# A minibinder against an SMI1/KNR4 family protein

The target, an SMI1/KNR4 family protein from Prescottella: MDVFARAVAALRSAGWVHEPAPRGARPVPDVLASFPDVQQTWASSFSRLSSPDDAVWFLALDDYTDSADAAFAWNEFETLGREAAVSDDDAAAVAEFWRRHCPILCSVRGDYSYLAIGVDGAIVHGVEPEFEATTAVADSLDALLEAVARGSDLHPVVDALLFPARAGGAQN

The starting binder, 79 residues long: MSERERERSENYMNVLFERIEDFLEAFDDFDDDDGFDNFDRILDRFAPFNGAAKDRRERREILALQNMYLKIVRELERQ

The predicted pose of the binder on its target:
Amino acid sequence: MDVFARAVAALRSAGWVHEPAPRGARPVPDVLASFPDVQQTWASSFSRLSSPDDAVWFLALDDYTDSADAAFAWNEFETLGREAAVSDDDAAAVAEFWRRHCPILCSVRGDYSYLAIGVDGAIVHGVEPEFEATTAVADSLDALLEAVARGSDLHPVVDALLFPARAGGAQN
Amino acid sequence: MSERERERSENYMNVLFERIEDFLEAFDDFDDDDGFDNFDRILDRFAPFNGAAKDRRERREILALQNMYLKIVRELERQ
């Protein structure tokens, strides 16, 4: 079983909701073109992957084409950051950060937070109010998903985000 | 914390305030003079949405607004 399937199985064991990818080829959203191909392959492999409380979700391919009338679009943290910018220089720094990072998971559980893939393939975690002040949590999407699949070597922030019921008492 | 970081944090809370205020203005009995001081009454406004969500995007939106409101209440209680 490949790493995608093993990671999904681990999430489903924790109560995550998984829905399979729609049949047929779908165009890849323009935003994903600048990021490692593994992100579009991953986002194409399901139509829904959401925590039991629906407050945390991996972005599916269709989420990257959400219309401007979505109340919480795939890029909402960029929008919030731009609106909160204190100067033109700060707004430019927000724009530059999101030029180099693409969200892969959003959380509205408590503090708003996210996981994103960088153009260099690293996975970072950000949290409000300074979304651009990040922590590196995995070297790649494959490394992140392998840790999820094993249930070990997962960065503590990611463990708390994905598996909140077990985070304080996680077992190998 | 730097002056920029403090101002960014204040701006961010104001952005959240505006988002919640815009959402709440859709209710007939919202009164700007009450603002966020009547926490129980405002929390009751989310109850119909929590039970009525029809798809994952609508549920995500409701949860986002609810958690945004709770952050604002926490900030007001600290003052």

The site was largely acidic, with nonpolar residues among the carboxylates. Binder helix 1 lay against the target region around Leu80, Ala84 and Glu130, while helix 3 ran past target Arg48, Asp54, Trp57 and Val108. Every structure and binding outcome here was computed, not measured.

Each design was built from and compared with the best so far, called the parent sequence.

## Helix 3 near target Arg48 and Asp54

With p.Glu7Asp and p.Leu63Ala, the binder was predicted to be on par with the parent sequence. Asp7 still touched target Val86, and Ala63 rested on target Ala55 instead of Asp54. Both shorter side chains seemed tolerable, but neither was kept.

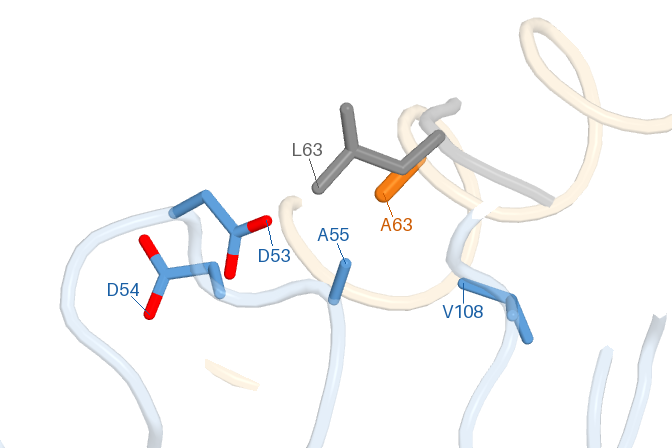
The p.Leu63Ala substitution near target Asp54 and Ala55, with the old side chain gray, the new one orange and target residues blue. The close-ups each come from a single predicted structure, whose polar contacts are dashed; the discussion ignores those that don't recur across predictions.

When p.Ala47Glu and p.Arg56Pro were made, predicted binding was better. Binder position 47 had no steady target contact either way. Pro56 still packed against target Arg48 but gave up arginine's salt bridge to target Asp63 and hydrogen bond to the Ser47 backbone. Lost contacts do not explain a gain, though removing a positive charge beside target Arg48 may have helped. This design became the parent sequence.

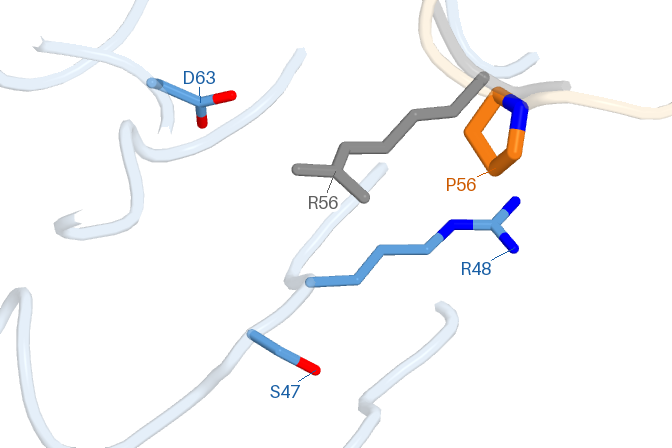
The p.Arg56Pro substitution beside target Ser47, Arg48 and Asp63.

Introducing p.Pro56Arg, p.Leu63Phe and p.Leu65Ser was predicted to weaken binding. Arg56 recovered its polar contacts but sat close to the like charge of target Arg48, and binder Arg60 lost its bridge to target Asp63. Phe63 packed on target Ala55 and Val108, while Ser65 remained peripheral. Repulsion was a plausible cause, but was not isolated.

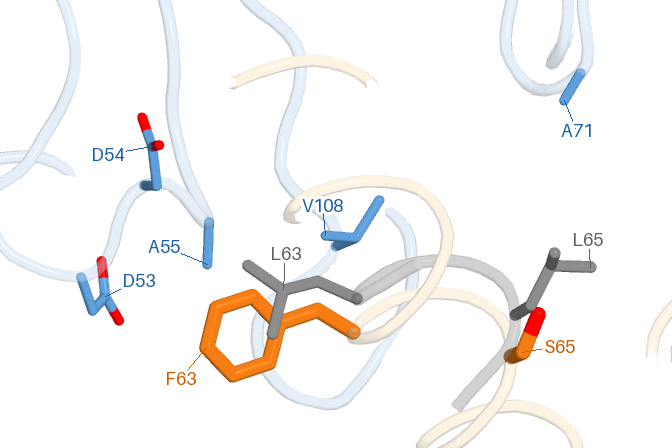
The p.Leu63Phe and p.Leu65Ser substitutions near target Asp54, Ala55, Ala71 and Val108.

## Binder Tyr12 and the middle of helix 3

Once p.Tyr12Asp and p.Glu61Trp were introduced, the binder was predicted to be far weaker, and could not be placed reliably on the target. Tyr12 had nestled among target Leu80, Ala84, Pro129 and Phe131 and hydrogen-bonded to Glu128. Aspartate would remove that ring and bring a negative charge toward an acid. Bulky Trp61 might also have fitted badly beside target Ala70 and Ala71.

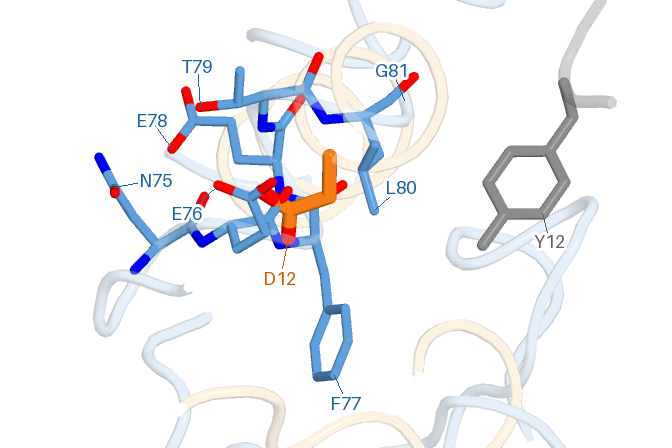
The p.Tyr12Asp variant laid onto the parent sequence's pose, with target Asn75 through Gly81.

Together, p.Asn50Leu, p.Gly51Glu and p.Arg60His left the binder stronger in the prediction. Binder positions 50 and 51 stayed off the interface. His60 kept its packing on target Trp57 and exchanged a salt bridge with Asp63 for packing and a backbone hydrogen bond at Asp54. The compact ring may have suited this spot, although no substitution could be credited alone. All three were carried into the new parent sequence.

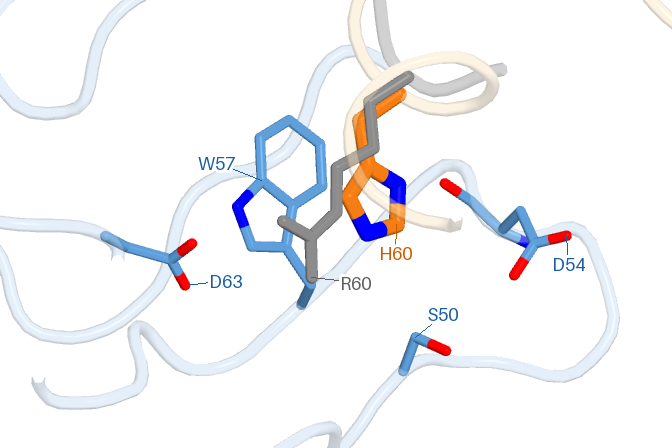
The p.Arg60His substitution among target Ser50, Asp54, Trp57 and Asp63.

In terms of predicted binding, p.Glu61Val with p.Leu65Asp was neither a gain nor a loss. Val61 touched only target Ala71, where glutamate had also reached Ala70 and Phe72, and Asp65 just grazed target Tyr112. These contacts appeared to have some slack, and the parent sequence stood.

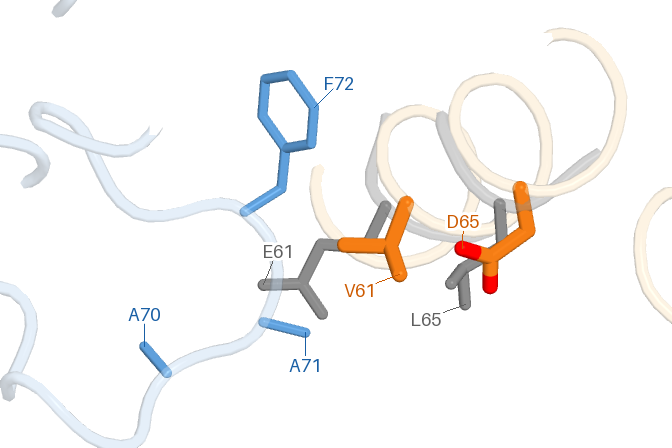
The p.Glu61Val and p.Leu65Asp substitutions near target Ala70, Ala71 and Phe72.

The design with p.Val15Arg and p.His60Asn was predicted to be a poorer binder. Arg15 lost valine's packing on target Ala84 and formed no salt bridge with neighboring Glu83. Asn60 kept the backbone hydrogen bond to target Asp54 but no longer packed against it. Looser fit at either position could have been responsible.

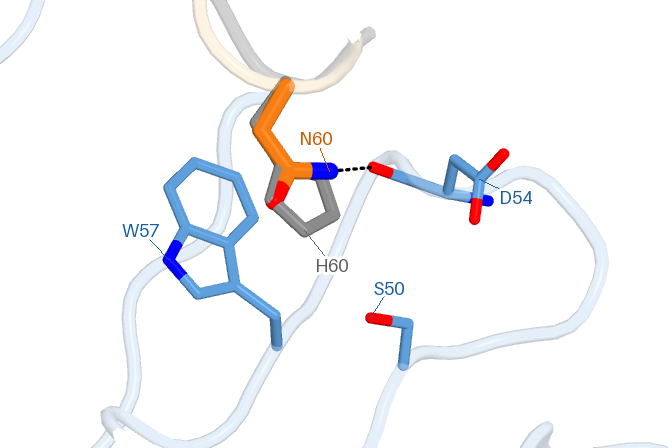
The p.His60Asn substitution beside target Ser50, Asp54 and Trp57.

## Helix 1 and the region around binder Lys71

When p.Arg4Ile and p.Asn11Asp were made, predicted binding was much poorer. Arg4 had formed salt bridges with target Asp90 and Glu130, and Asn11 had hydrogen-bonded to the backbone of target Ala84 and Ala85. Neither replacement held a steady contact, and the binder shifted. Isoleucine cannot pair with acids, and aspartate lacks asparagine's hydrogen-bond donor, so both changes may have loosened helix 1.

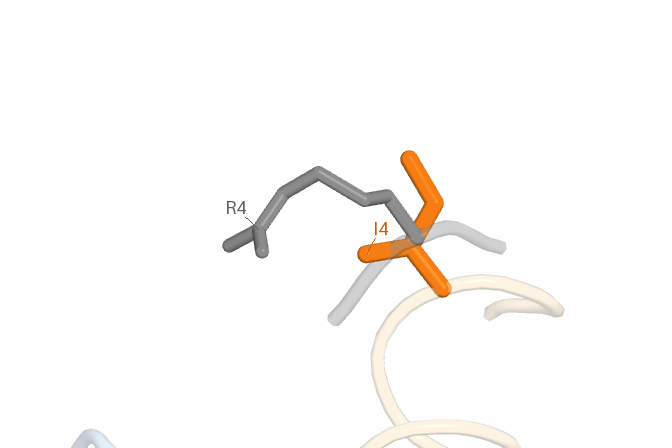
The p.Arg4Ile substitution with the old binder laid onto the new pose, where no target residue was near enough to draw.

Introducing p.Leu63Phe and p.Lys71Met was expected to weaken binding. Phe63 only brushed the target. Met71 still lay against target Glu128 but lost lysine's salt bridge to it and hydrogen bond to the Gly110 backbone. The missing amino group offered an explanation, although Phe63 had also featured in an earlier weaker prediction.

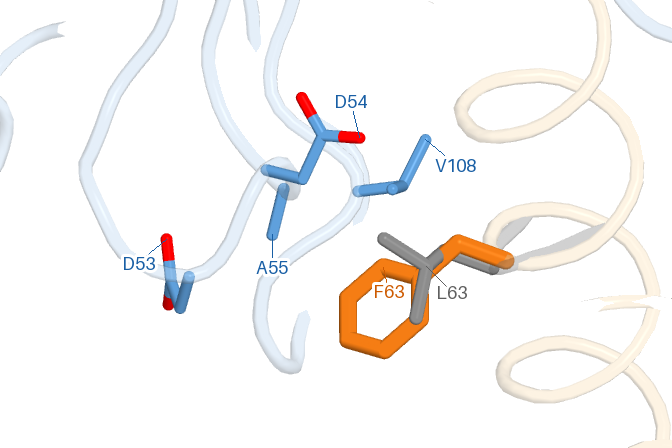
The p.Leu63Phe substitution near target Asp53, Asp54, Ala55 and Val108.

With p.Tyr12Lys and p.Val15Met in place, the binder became far weaker in the prediction and had no dependable docked position. Lysine could in principle pair with target Glu128, but it lacks tyrosine's broad ring, and methionine needs more reach than valine beside target Ala84. Charges of both signs at binder position 12 had now accompanied large losses, suggesting that the ring mattered.

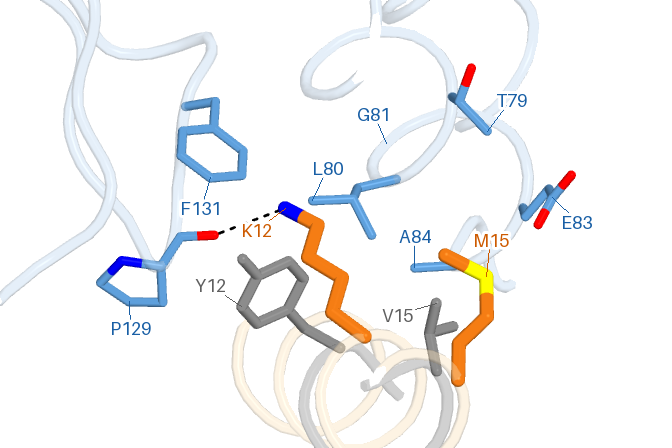
The p.Tyr12Lys and p.Val15Met substitutions near target Leu80, Glu83, Ala84, Pro129 and Phe131.

The combination of p.Val15Lys, p.Leu65Val and p.Lys71Gln left a much weaker predicted binder. Lys15 lost contact with target Ala84, as did binder Tyr12. Gln71 hydrogen-bonded to target Glu128 but lost the salt bridge and the bond to Gly110. New packing of Val65 on target Phe72 apparently did not compensate.

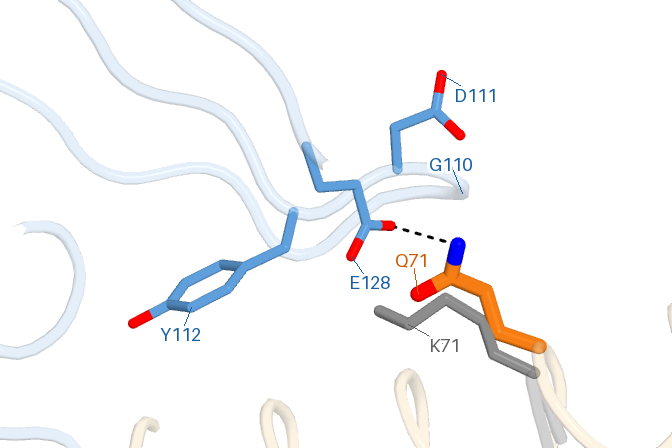
The p.Lys71Gln substitution beside target Gly110, Tyr112 and Glu128.

## Charged contacts along both helices

For predicted binding, p.Arg59Asp, p.Glu61Met and p.Leu63Met were a large step backward. Arg59 had paired with target Asp54, whereas Asp59 set a like charge beside it, despite finding a bridge to target Arg48. Met61 touched only target Ala71, as the tolerated valine had, and Met63 kept leucine's contact. The charge reversal was therefore the likeliest cause.

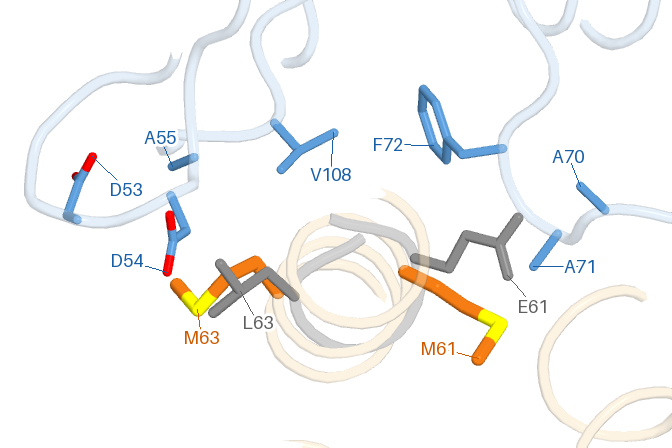
The p.Leu63Met and p.Glu61Met substitutions near target Asp54, Ala71 and Phe72.

Carrying p.Leu16Phe, p.Arg19Lys and p.Arg57Asn, the binder was predicted to be poorer than the parent sequence. Phe16 added packing on target Leu80 and Tyr112, and Lys19 preserved the bridges to target Glu76 and Glu83. However, Asn57 lost the bridge to target Asp63, and binder Val15 slipped off target Ala84. These losses may have outweighed the added packing.

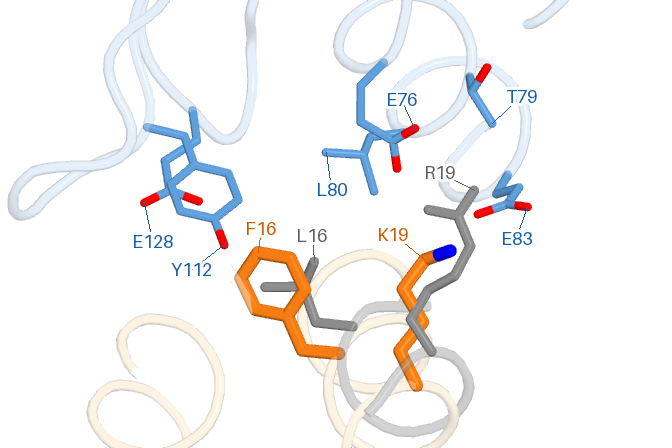
The p.Arg19Lys and p.Leu16Phe substitutions near target Glu76, Leu80, Glu83 and Tyr112.

When p.Tyr12Phe, p.Arg19Lys and p.His60Glu were made, modelled binding was poorer. Phe12 retained most of tyrosine's packing but lost target Ala84 and, lacking a hydroxyl, the hydrogen bond to Glu128. Lys19 bridged only to target Glu76, and Glu60 traded its contacts with target Asp54 for a hydrogen bond to Ser50. The decline was milder than with a charged residue 12, consistent with the ring doing much of the work.

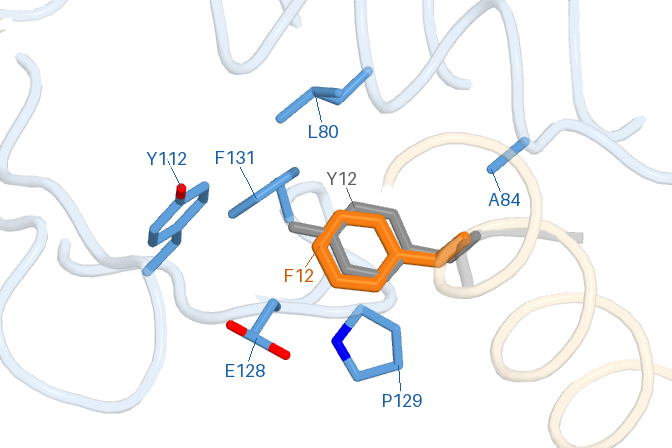
The p.Tyr12Phe substitution among target Leu80, Ala84, Glu128, Pro129 and Phe131.

After p.His60Arg and p.Asn67Ser were introduced, binding was predicted to stay about the same. Arg60 let go of target Asp54 but regained the bridge to Asp63 and hydrogen-bonded to Ser50. Ser67 bonded to the backbone of target Gly110 as well as Val108. The tie cautioned against crediting His60 alone for the earlier gain, and the parent sequence was retained.

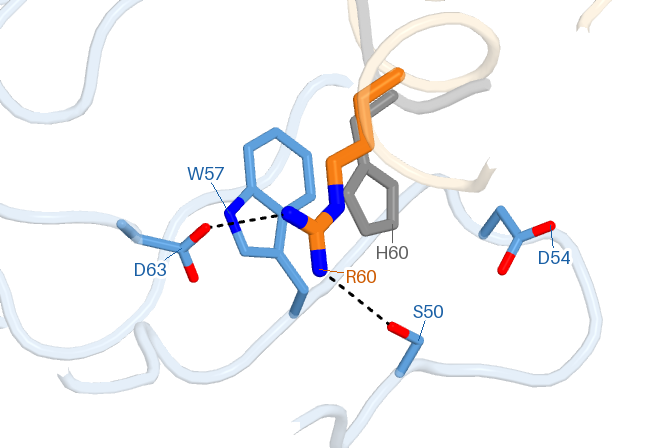
The p.His60Arg substitution among target Ser50, Asp54, Trp57 and Asp63.

Once p.Arg8Lys, p.Ser9Asn and p.Arg19Glu were introduced, predicted binding became far weaker. Arg8 had bridged target Asp90, Glu130 and Glu132, but Lys8 reached only Glu130, perhaps because it lacked arginine's broad guanidinium group. Glu19 replaced its predecessor's salt bridges with a like charge near target Glu76, while Asn9 stayed marginal. Helix 1 had apparently lost electrostatic support at both ends.

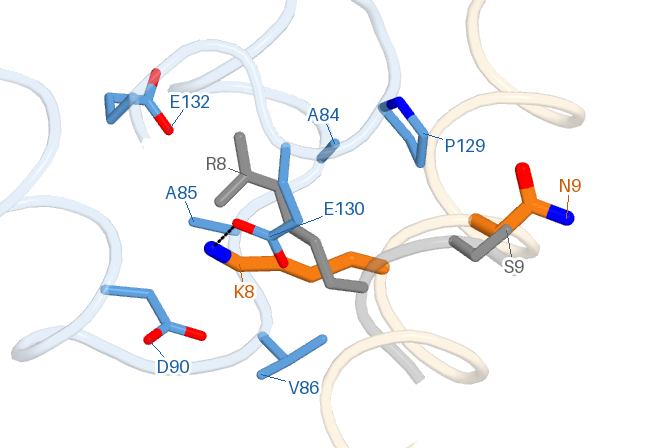
The p.Arg8Lys and p.Ser9Asn substitutions near target Asp90, Pro129, Glu130 and Glu132.

## Helix 3 beside target Val108

The pair p.Leu63Val and p.Ala64Leu left the binder weaker by prediction. Val63 packed on target Val108 instead of Asp54. Leu64 packed against target Phe72, Val108 and Tyr112, but the backbone hydrogen bond with Tyr112 disappeared, as did binder Met68's packing there. Alanine may have allowed a closer approach.

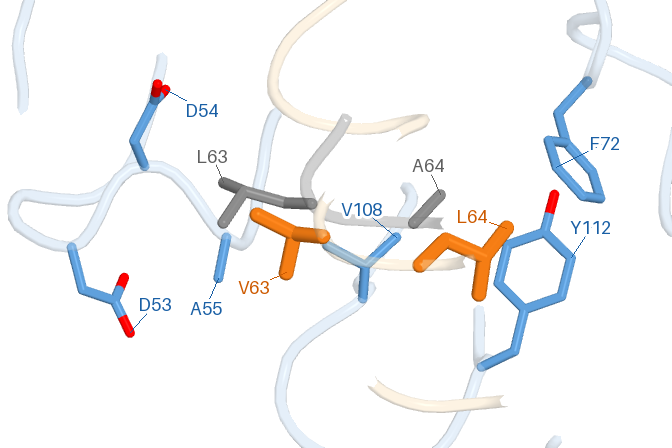
The p.Ala64Leu and p.Leu63Val substitutions near target Asp54, Phe72, Val108 and Tyr112.

In predicted binding, p.Phe17Arg, p.Asn67Ser and p.Leu70Ile brought neither gain nor loss. Binder positions 17 and 70 had no lasting target contact before or after. Ser67 again added a hydrogen bond to the target Gly110 backbone without evident benefit, so none of these was adopted.

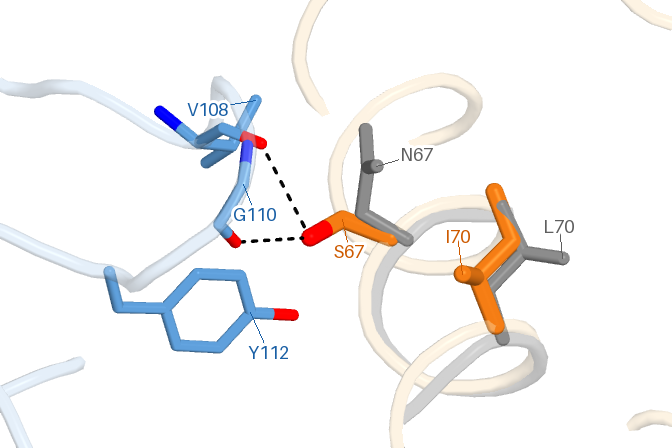
The p.Asn67Ser and p.Leu70Ile substitutions near target Val108, Gly110 and Tyr112.

## The whole interface

The best design carried p.Ala47Glu, p.Asn50Leu, p.Gly51Glu, p.Arg56Pro and p.Arg60His. It was predicted to bind better than the starting binder, with a confidently modelled interface.

Its sequence: MSERERERSENYMNVLFERIEDFLEAFDDFDDDDGFDNFDRILDRFEPFLEAAKDPRERHEILALQNMYLKIVRELERQ

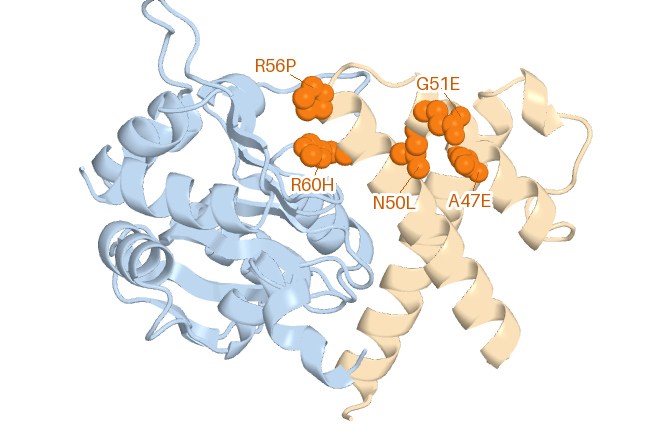
The final complex, with the target pale blue, the binder pale orange and side chains differing from the start as orange spheres.

Because substitutions came in groups, preferences at individual positions remained inferences. On binder helix 1, the predictions favored Tyr12 in the patch around target Leu80 and Phe131, with compact Val15 and hydrogen-bonding Asn11 beside target Ala84. They also favored arginines at binder positions 4, 8 and 19, facing the target's acids.

On binder helix 3, they favored positive Arg57, Arg59 and Lys71, opposite target Asp63, Asp54 and Glu128 respectively, and a small Ala64. Proline was preferred at binder position 56, beside target Arg48. Position 60 accepted histidine or arginine, and position 67 asparagine or serine.

The predictions argued against losing the ring at binder position 12, placing long or bulky side chains at 15 or 64, and putting phenylalanine at 63. They also disfavored neutralizing or reversing the positive charges that faced this target's carboxylates.